The target is a RelE family toxin from a type II toxin-antitoxin system of Candidatus Nanohaloarchaeota archaeon SVXNc. Its site spans strands and neighboring loops and helices, mixing hydrophobic and charged side chains.

Target sequence: MEIVVEPGAKQDLKEIEGPVRQTIGKAIENLAEDPLPENSYVIYLPDNTEIQVLKLQEEDRNSKLNHRVTYDIVENDHVRVYGVFSRQSGYQNIKQNTAKRVE

Starting antibody Fv: VH: QVQLQQSGAEVKKPGESLKISCKGSGYTFTEHSIGWVRQMPGKGLEWMGIILIGKSVSRYSPSFQGQVTISADKSISTAYMQWSSLKASDTAMYYCARVVFLEKPGDPDVYGFAFDIWGQGTMVTVSS VL: DIQMTQSPSTLSASVGDRVTITCRASQSYNTIFAWYQQKPGKAPKLLIYQNTKLQSGVPSRFSGSESGTEFTLTISSLQPDDFATYYCQQSRSFTSTFGQGTKLEIK

In silico complex, binder last:
Amino acid sequence: MEIVVEPGAKQDLKEIEGPVRQTIGKAIENLAEDPLPENSYVIYLPDNTEIQVLKLQEEDRNSKLNHRVTYDIVENDHVRVYGVFSRQSGYQNIKQNTAKRVE
Amino acid sequence: QVQLQQSGAEVKKPGESLKISCKGSGYTFTEHSIGWVRQMPGKGLEWMGIILIGKSVSRYSPSFQGQVTISADKSISTAYMQWSSLKASDTAMYYCARVVFLEKPGDPDVYGFAFDIWGQGTMVTVSS
Amino acid sequence: DIQMTQSPSTLSASVGDRVTITCRASQSYNTIFAWYQQKPGKAPKLLIYQNTKLQSGVPSRFSGSESGTEFTLTISSLQPDDFATYYCQQSRSFTSTFGQGTKLEIK
Repeated sequence: MEIVVEPGAKQDLKEIEGPVRQTIGKAIENLAEDPLPENSYVIYLPDNTEIQVLKLQEEDRNSKLNHRVTYDIVENDHVRVYGVFSRQSGYQNIKQNTAKRVE
Repeated sequence: QVQLQQSGAEVKKPGESLKISCKGSGYTFTEHSIGWVRQMPGKGLEWMGIILIGKSVSRYSPSFQGQVTISADKSISTAYMQWSSLKASDTAMYYCARVVFLEKPGDPDVYGFAFDIWGQGTMVTVSS
Repeated sequence: DIQMTQSPSTLSASVGDRVTITCRASQSYNTIFAWYQQKPGKAPKLLIYQNTKLQSGVPSRFSGSESGTEFTLTISSLQPDDFATYYCQQSRSFTSTFGQGTKLEIK
């Protein structure tokens, strides 16, 4: 399955420091082989659209990895990545920014 | 009104194939997932798997991986479960149910689902 | 791999009794719990979802609670219609497990 990274998600990744960005990038690439990994789930956007979320977090309090990747699965054809957000930005922010990019 | 209508009861012999159906009405079928649940006679409920209808992606319980195929035909709002070769141990009631994905209140990182609407069940009997 | 132990497997009670059914999970975080009622020959019916939330149309005598790894369904004053089998369900991501069931019988 192919991975399509939207321009907004590419920009999100550029703002993340190199080691953390590489970890996130590898996790995104793995969606090509498994689009519903154990650390993924569904959220509803404000218009009730279902969107997949990949949870990337380490339990170490000093770890900088605490991010959510919003994506969609297009008919077993490709995965479309809409955004990469720090969890600290809050789910309302994650949902609102993803909704703008899904259009 | 939201409904899931399942195909009628089946009586089969070991080694035969079978495909049972679950038709959704009263809602936009492709906007929801469908789960499948087995109940052997006199026994409890067993989760078998889930299909995200609009995404055409399925996930199976480890106990049922490779044993059945879950699929759907979006054009007729119908999900399916299929066996290529039935065994006597497949004798059971099979339910389809509509999935509602859920976040835990106060902790949106806690996620899962429940089954809010159930089909009436399809009894499958496999005997010689 | 979350394991569920539902207890008791059978419960005898009288109309008007307060009854409690328990599910214990191997882990309590990152999962969603639900409770179902099933009568003989009928499909299960959702009672409680999101751990403690009452499904629309379910009488207020039903409630759900959680404490650590223990999840409890309570019926505050048992009615004749409540004699059935009850199942807990936990789910995480796209997978789920049911408890073994509790048959609630008239005493």

All structures here are modelled, and their effects on binding are predicted rather than measured. Binder residues are marked HC (heavy chain) or LC (light chain), and unmarked residues are the target's. Numbering is sequential along each chain. Each variant is made from and compared with the baseline, the best design so far.

Problem: HC Phe101 rests against Val42, Tyr44 and Glu50, with a backbone hydrogen bond to Tyr44, and HC Glu103 forms a salt bridge with Lys95. Could HC F101I with HC E103D boost affinity?

Solution: No, predicted binding falls sharply. HC Ile101 loses Glu50 and the hydrogen bond, and HC Asp103 finds no lasting partner. Both side chains may be too short, though their effects cannot be separated.

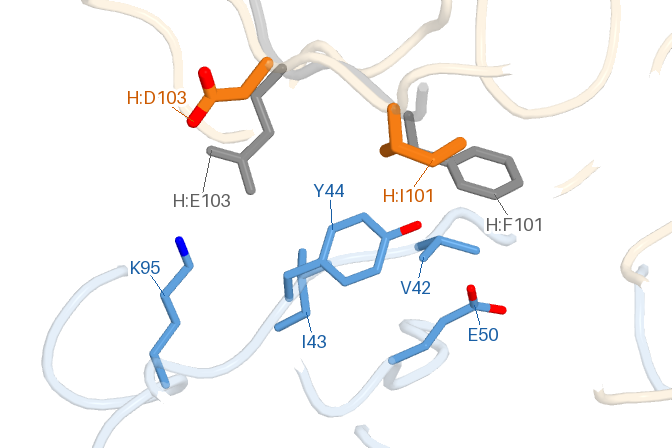
HC F101I and HC E103D near Val42, Tyr44, Glu50 and Lys95, with old side chains gray, new ones orange and target residues blue. Throughout, dashed lines are the polar contacts of just the one model drawn; some don't hold up in repeat predictions, and the text doesn't count them.

Problem: HC Lys55 pairs with Asp72 and touches Ile73. HC Arg59 pairs with Asp34, lies against Leu36 and hydrogen-bonds to its backbone. Do HC K55P and HC R59Q cost us anything?

Solution: Yes, binding is predicted to weaken. The Ile73 and Leu36 contacts survive, but the salt bridges go. Lost charge may matter, or proline may strain the CDR-H2 loop.

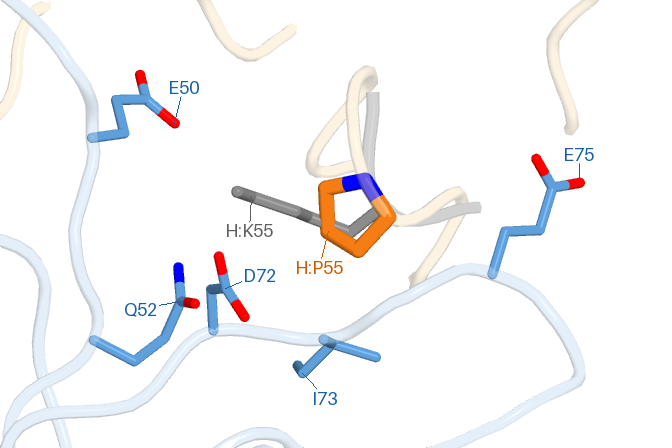
HC K55P beside Asp72 and Ile73.

Problem: HC Phe101 covers Val42, Tyr44 and Glu50, while HC Tyr111 leans on Tyr41. What is the effect of HC F101L with HC Y111I?

Solution: Predicted affinity decreases greatly. HC Ile111 still meets Tyr41, but HC Leu101, like isoleucine before it, loses Glu50 and the backbone bond to Tyr44. Branched aliphatic side chains probably substitute poorly for a flat ring at one or both positions.

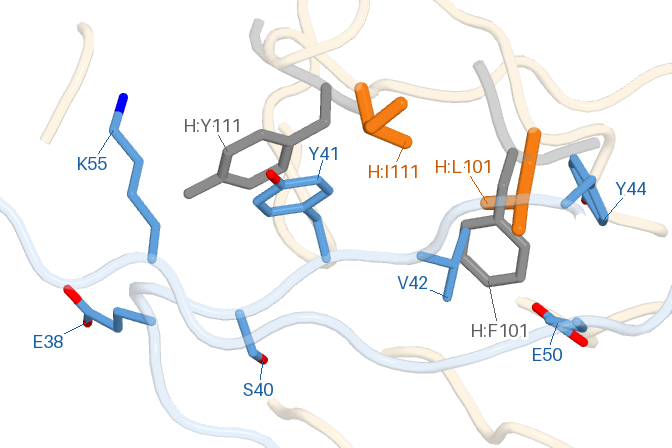
HC F101L and HC Y111I with Tyr41, Val42, Tyr44 and Glu50.

Problem: HC Tyr111 contacts Tyr41, and LC Thr31 has no stable target contact. Which direction does binding move with HC Y111H and LC T31G?

Solution: Upward, in the prediction, and this variant becomes the baseline. HC His111 touches Ile43 as well as Tyr41, while LC Gly31 stays unengaged. The smaller ring may fit better, or glycine may relax CDR-L1.

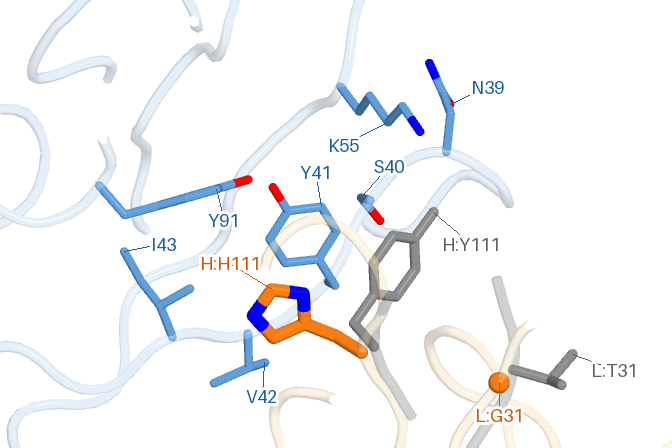
HC Y111H and LC T31G with Tyr41, Ile43 and Tyr91.

Problem: HC Phe101 sits on Val42, Tyr44 and Glu50, and HC Pro108 on Tyr91. Is the variant with HC F101K and HC P108Y worth synthesizing for tighter binding?

Solution: No, it is expected to bind far worse. HC Lys101 retains only Tyr44. HC Tyr108 still meets Tyr91, but HC Asp109 loses its hydrogen bond to that residue. Lysine probably covers the hydrophobic patch poorly, and removing proline may loosen CDR-H3.

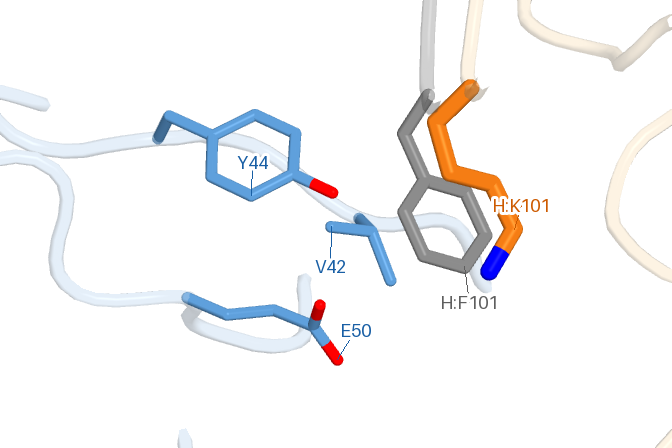
HC F101K with Val42, Tyr44 and Glu50.

Problem: LC Phe94 lies across Leu36, Ser40, Tyr41 and Val42. Which bin does LC F94H belong in: stronger binder, weaker binder or no change?

Solution: No appreciable change is predicted, so the baseline stays. LC His94 gives up only Val42, while Tyr91 trades its hydrogen bond with HC Asp109 for one with HC His111. A more polar ring apparently does much the same job.

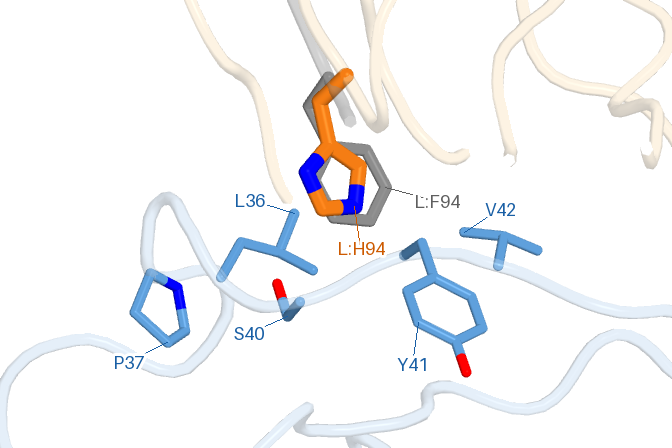
LC F94H with Leu36, Ser40, Tyr41 and Val42.

Problem: HC Lys55 now pairs with Asp72, touches Gln52 and Ile73, and bonds to the Glu50 backbone. Could HC K55N boost affinity?

Solution: No, predicted binding stays about level, and the lysine is kept. HC Asn55 hydrogen-bonds to Gln52, Asp72 and the Ile73 backbone, which seems to compensate for the salt bridge. Positive charge thus looks dispensable here if polar bonds replace it, something proline's side chain cannot offer.

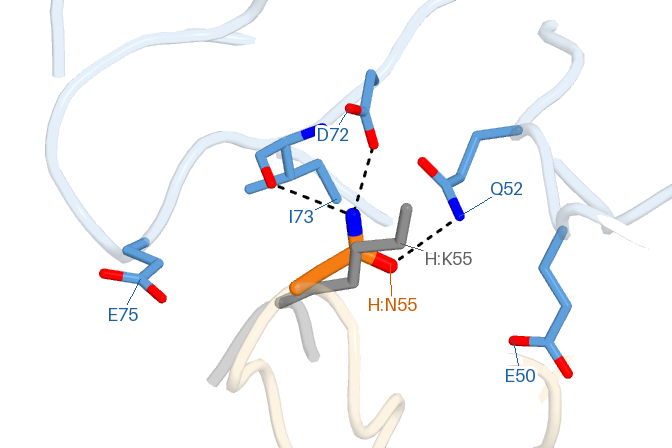
HC K55N with Glu50, Gln52, Asp72 and Ile73.

Problem: LC Asn30 makes no persistent contact with the target. Does LC N30D cost us anything?

Solution: No, it gains predicted binding and is carried forward. LC Asp30 has no steady partner either, but CDR-H3 engages further: HC Asp107 pairs with Arg87, HC Glu103 bonds to the Tyr44 backbone, and HC Pro108 reaches Ile43. Meanwhile HC Arg59 loses its Asp34 salt bridge. The benefit looks indirect, perhaps through attraction toward the target's Lys55.

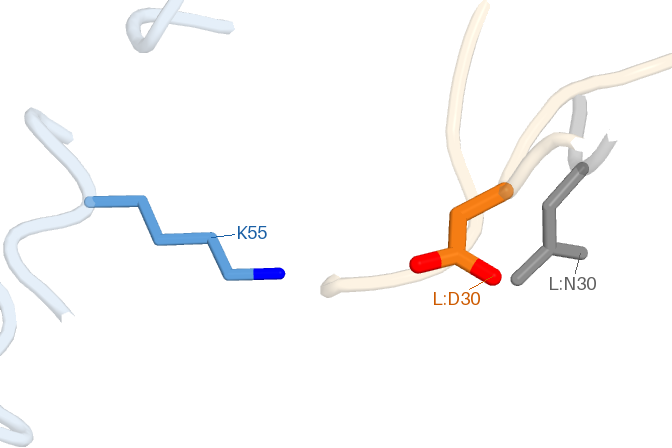
LC N30D and the target's Lys55.

Problem: HC Leu52 presses on Leu36, and HC Gly54 only grazes Glu75. How do HC L52V and HC G54Y affect affinity?

Solution: Computed affinity drops steeply. HC Val52 scarcely reaches Leu36, and HC Tyr54 adds bulk without a firmer hold on Glu75. Neighboring CDR-H2 contacts also shift. Lost hydrophobic contact, lost glycine flexibility or both could be responsible.

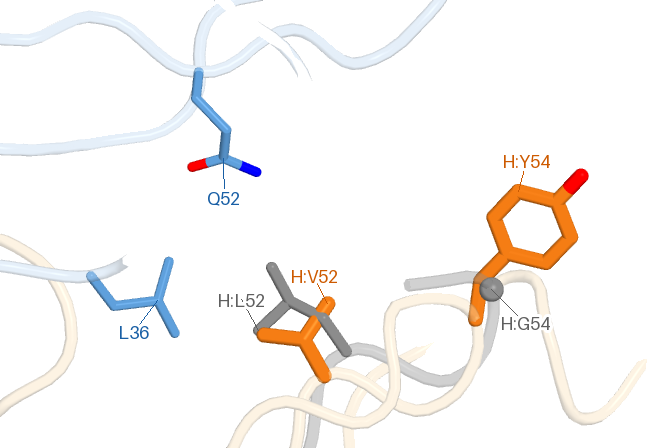
HC L52V and HC G54Y with Leu36 and Gln52.

Problem: HC Arg59 now only hydrogen-bonds to the Leu36 backbone, and LC Ile32 has no regular target partner. Which way does binding move with HC R59A and LC I32L?

Solution: Predicted binding moves upward, and both mutations join the baseline. HC Ala59 just brushes Leu36 and LC Leu32 remains unengaged, but LC Asp30 now forms a salt bridge with the target's Lys55. Either mutation may let the antibody settle differently. HC Phe101 loses Glu50 and its backbone bond to Tyr44 despite the gain, so those contacts alone probably do not explain its value.

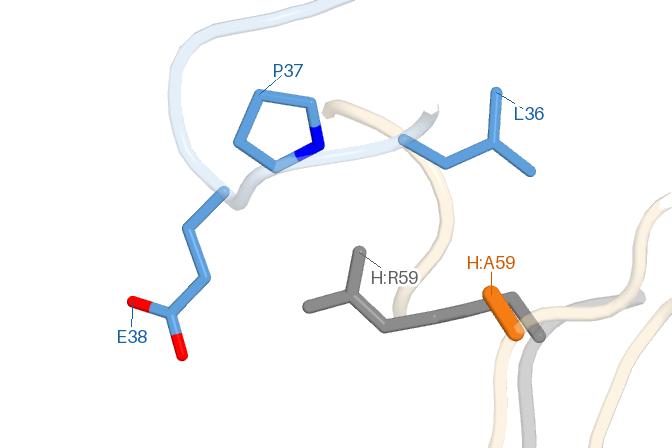
HC R59A beside Leu36, Pro37 and Glu38.

Problem: HC Lys55 engages Glu50, Gln52, Asp72 and Ile73, while LC Asp30 pairs with the target's Lys55. Is HC K55N with LC D30Q worth making for tighter binding?

Solution: No, it is predicted to bind worse. HC Asn55 bonds to Asp72 and the Ile73 backbone, but LC Gln30 hardly reaches the target's Lys55, and HC Asp107 parts from Arg87. Since HC K55N alone is neutral on an earlier baseline, the lost LC charge is the likelier cause.

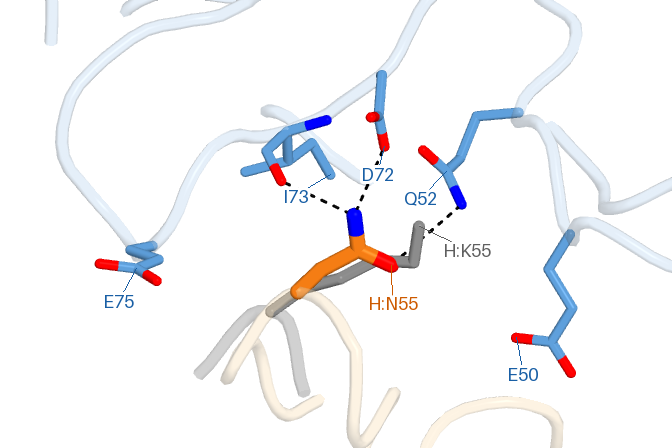
HC K55N among Glu50, Gln52, Asp72 and Ile73.

Problem: HC Pro108 nestles against Ile43 and Tyr91. Does HC P108A sort as a stronger binder, a weaker binder or no change?

Solution: A weaker binder, as modelled. HC Ala108 keeps Tyr91 but loses Ile43, and HC Glu103 lets go of Ile43 and the Tyr44 backbone. Proline probably supplies both a nonpolar surface and a stiffness that positions the loop.

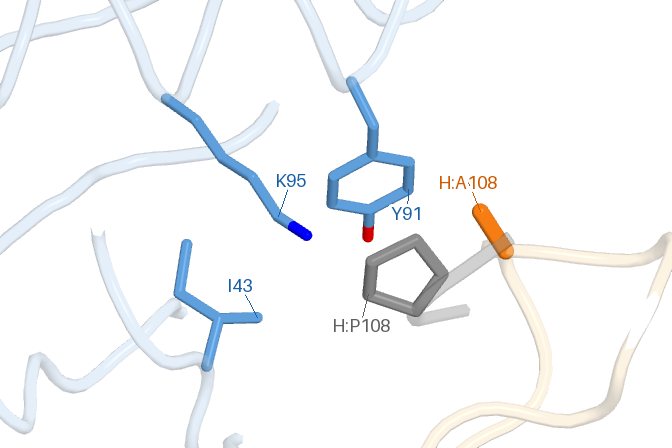
HC P108A with Ile43, Tyr91 and Lys95.

Problem: HC Val57 touches Leu36 and Ile73, and HC His111 now touches only Tyr41. Could HC V57Y with HC H111Y boost affinity?

Solution: No, the pair is expected to reduce binding. HC Tyr57 adds Met1 and Pro35, and HC Tyr111 keeps Tyr41, yet HC Glu103 loses Ile43 and the Tyr44 backbone. The result fits a preference for histidine at HC position 111, although no variant tests that alone.

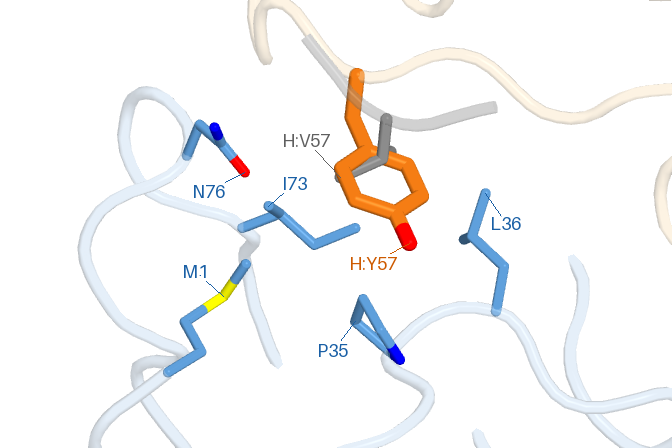
HC V57Y with Met1, Pro35, Leu36 and Ile73.

Problem: HC Val57 contacts Leu36 and Ile73, while HC Glu103 touches Ile43, bonds to the Tyr44 backbone and pairs with Lys95. Is there a cost to HC V57I with HC E103G?

Solution: Yes, computed binding declines. HC Ile57 adds Pro35, but HC Gly103 holds none of the glutamate's partners. That loss probably outweighs any extra packing, consistent with the earlier variant containing HC E103D.

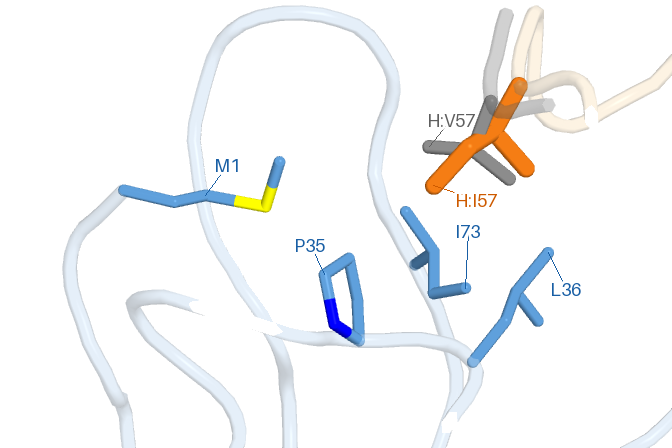
HC V57I with Pro35, Leu36 and Ile73.

Problem: HC Asp109 forms salt bridges with Arg68 and Arg87 and hydrogen bonds with Tyr41 and Tyr91. What does HC D109P do to affinity?

Solution: Predicted affinity decreases. HC Pro109 merely rests against Tyr91, and HC Pro108 loses its contact with that ring. Proline cannot replace a carboxylate among arginines and tyrosine hydroxyls, which likely explains the loss.

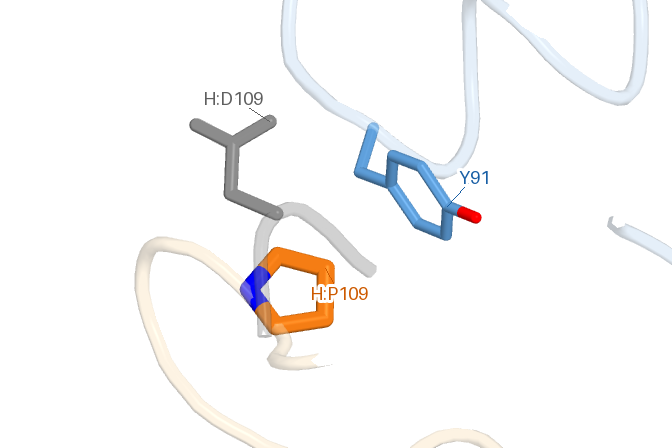
HC D109P beside Tyr91, with the old binder laid onto the new pose.

The best design carries HC R59A, HC Y111H, LC N30D, LC T31G and LC I32L. It is predicted to bind far better than the start, with a confidently modelled interface.

Final sequence: VH: QVQLQQSGAEVKKPGESLKISCKGSGYTFTEHSIGWVRQMPGKGLEWMGIILIGKSVSAYSPSFQGQVTISADKSISTAYMQWSSLKASDTAMYYCARVVFLEKPGDPDVHGFAFDIWGQGTMVTVSS VL: DIQMTQSPSTLSASVGDRVTITCRASQSYDGLFAWYQQKPGKAPKLLIYQNTKLQSGVPSRFSGSESGTEFTLTISSLQPDDFATYYCQQSRSFTSTFGQGTKLEIK

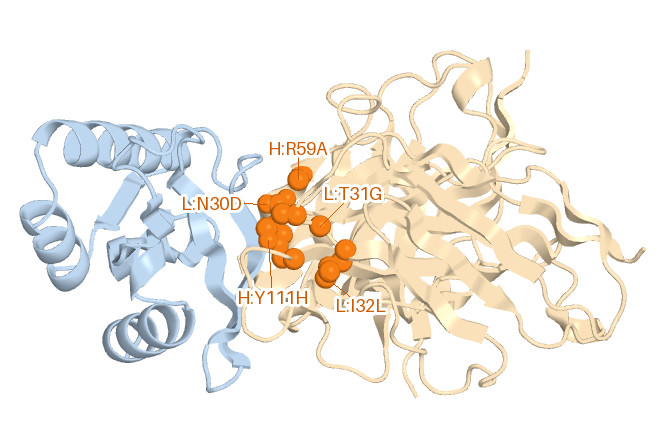
The final complex, with the target pale blue, the binder pale orange and side chains that differ from the start as orange spheres.

The predictions favor a binder that covers the target's hydrophobic residues and meets its basic ones with acids. For packing, that means phenylalanine at HC 101 over Val42 and Tyr44, proline at HC 108 against Ile43 and Tyr91, and a ring, probably best histidine, at HC 111 on Tyr41. Around Leu36, they favor keeping HC Leu52 and HC Val57, with either phenylalanine or histidine at LC 94.

For charge, they favor the long HC Glu103 toward Lys95, HC Asp109 at Arg68 and Arg87, and LC Asp30 toward the target's Lys55. HC 55 seems to need a hydrogen-bond donor for Asp72, while HC 59 can be small. They argue against shortening or neutralizing those acids, replacing the HC Phe101 or HC Pro108 rings, and adding bulk or proline to CDR-H2, though several of these warnings rest on paired mutations.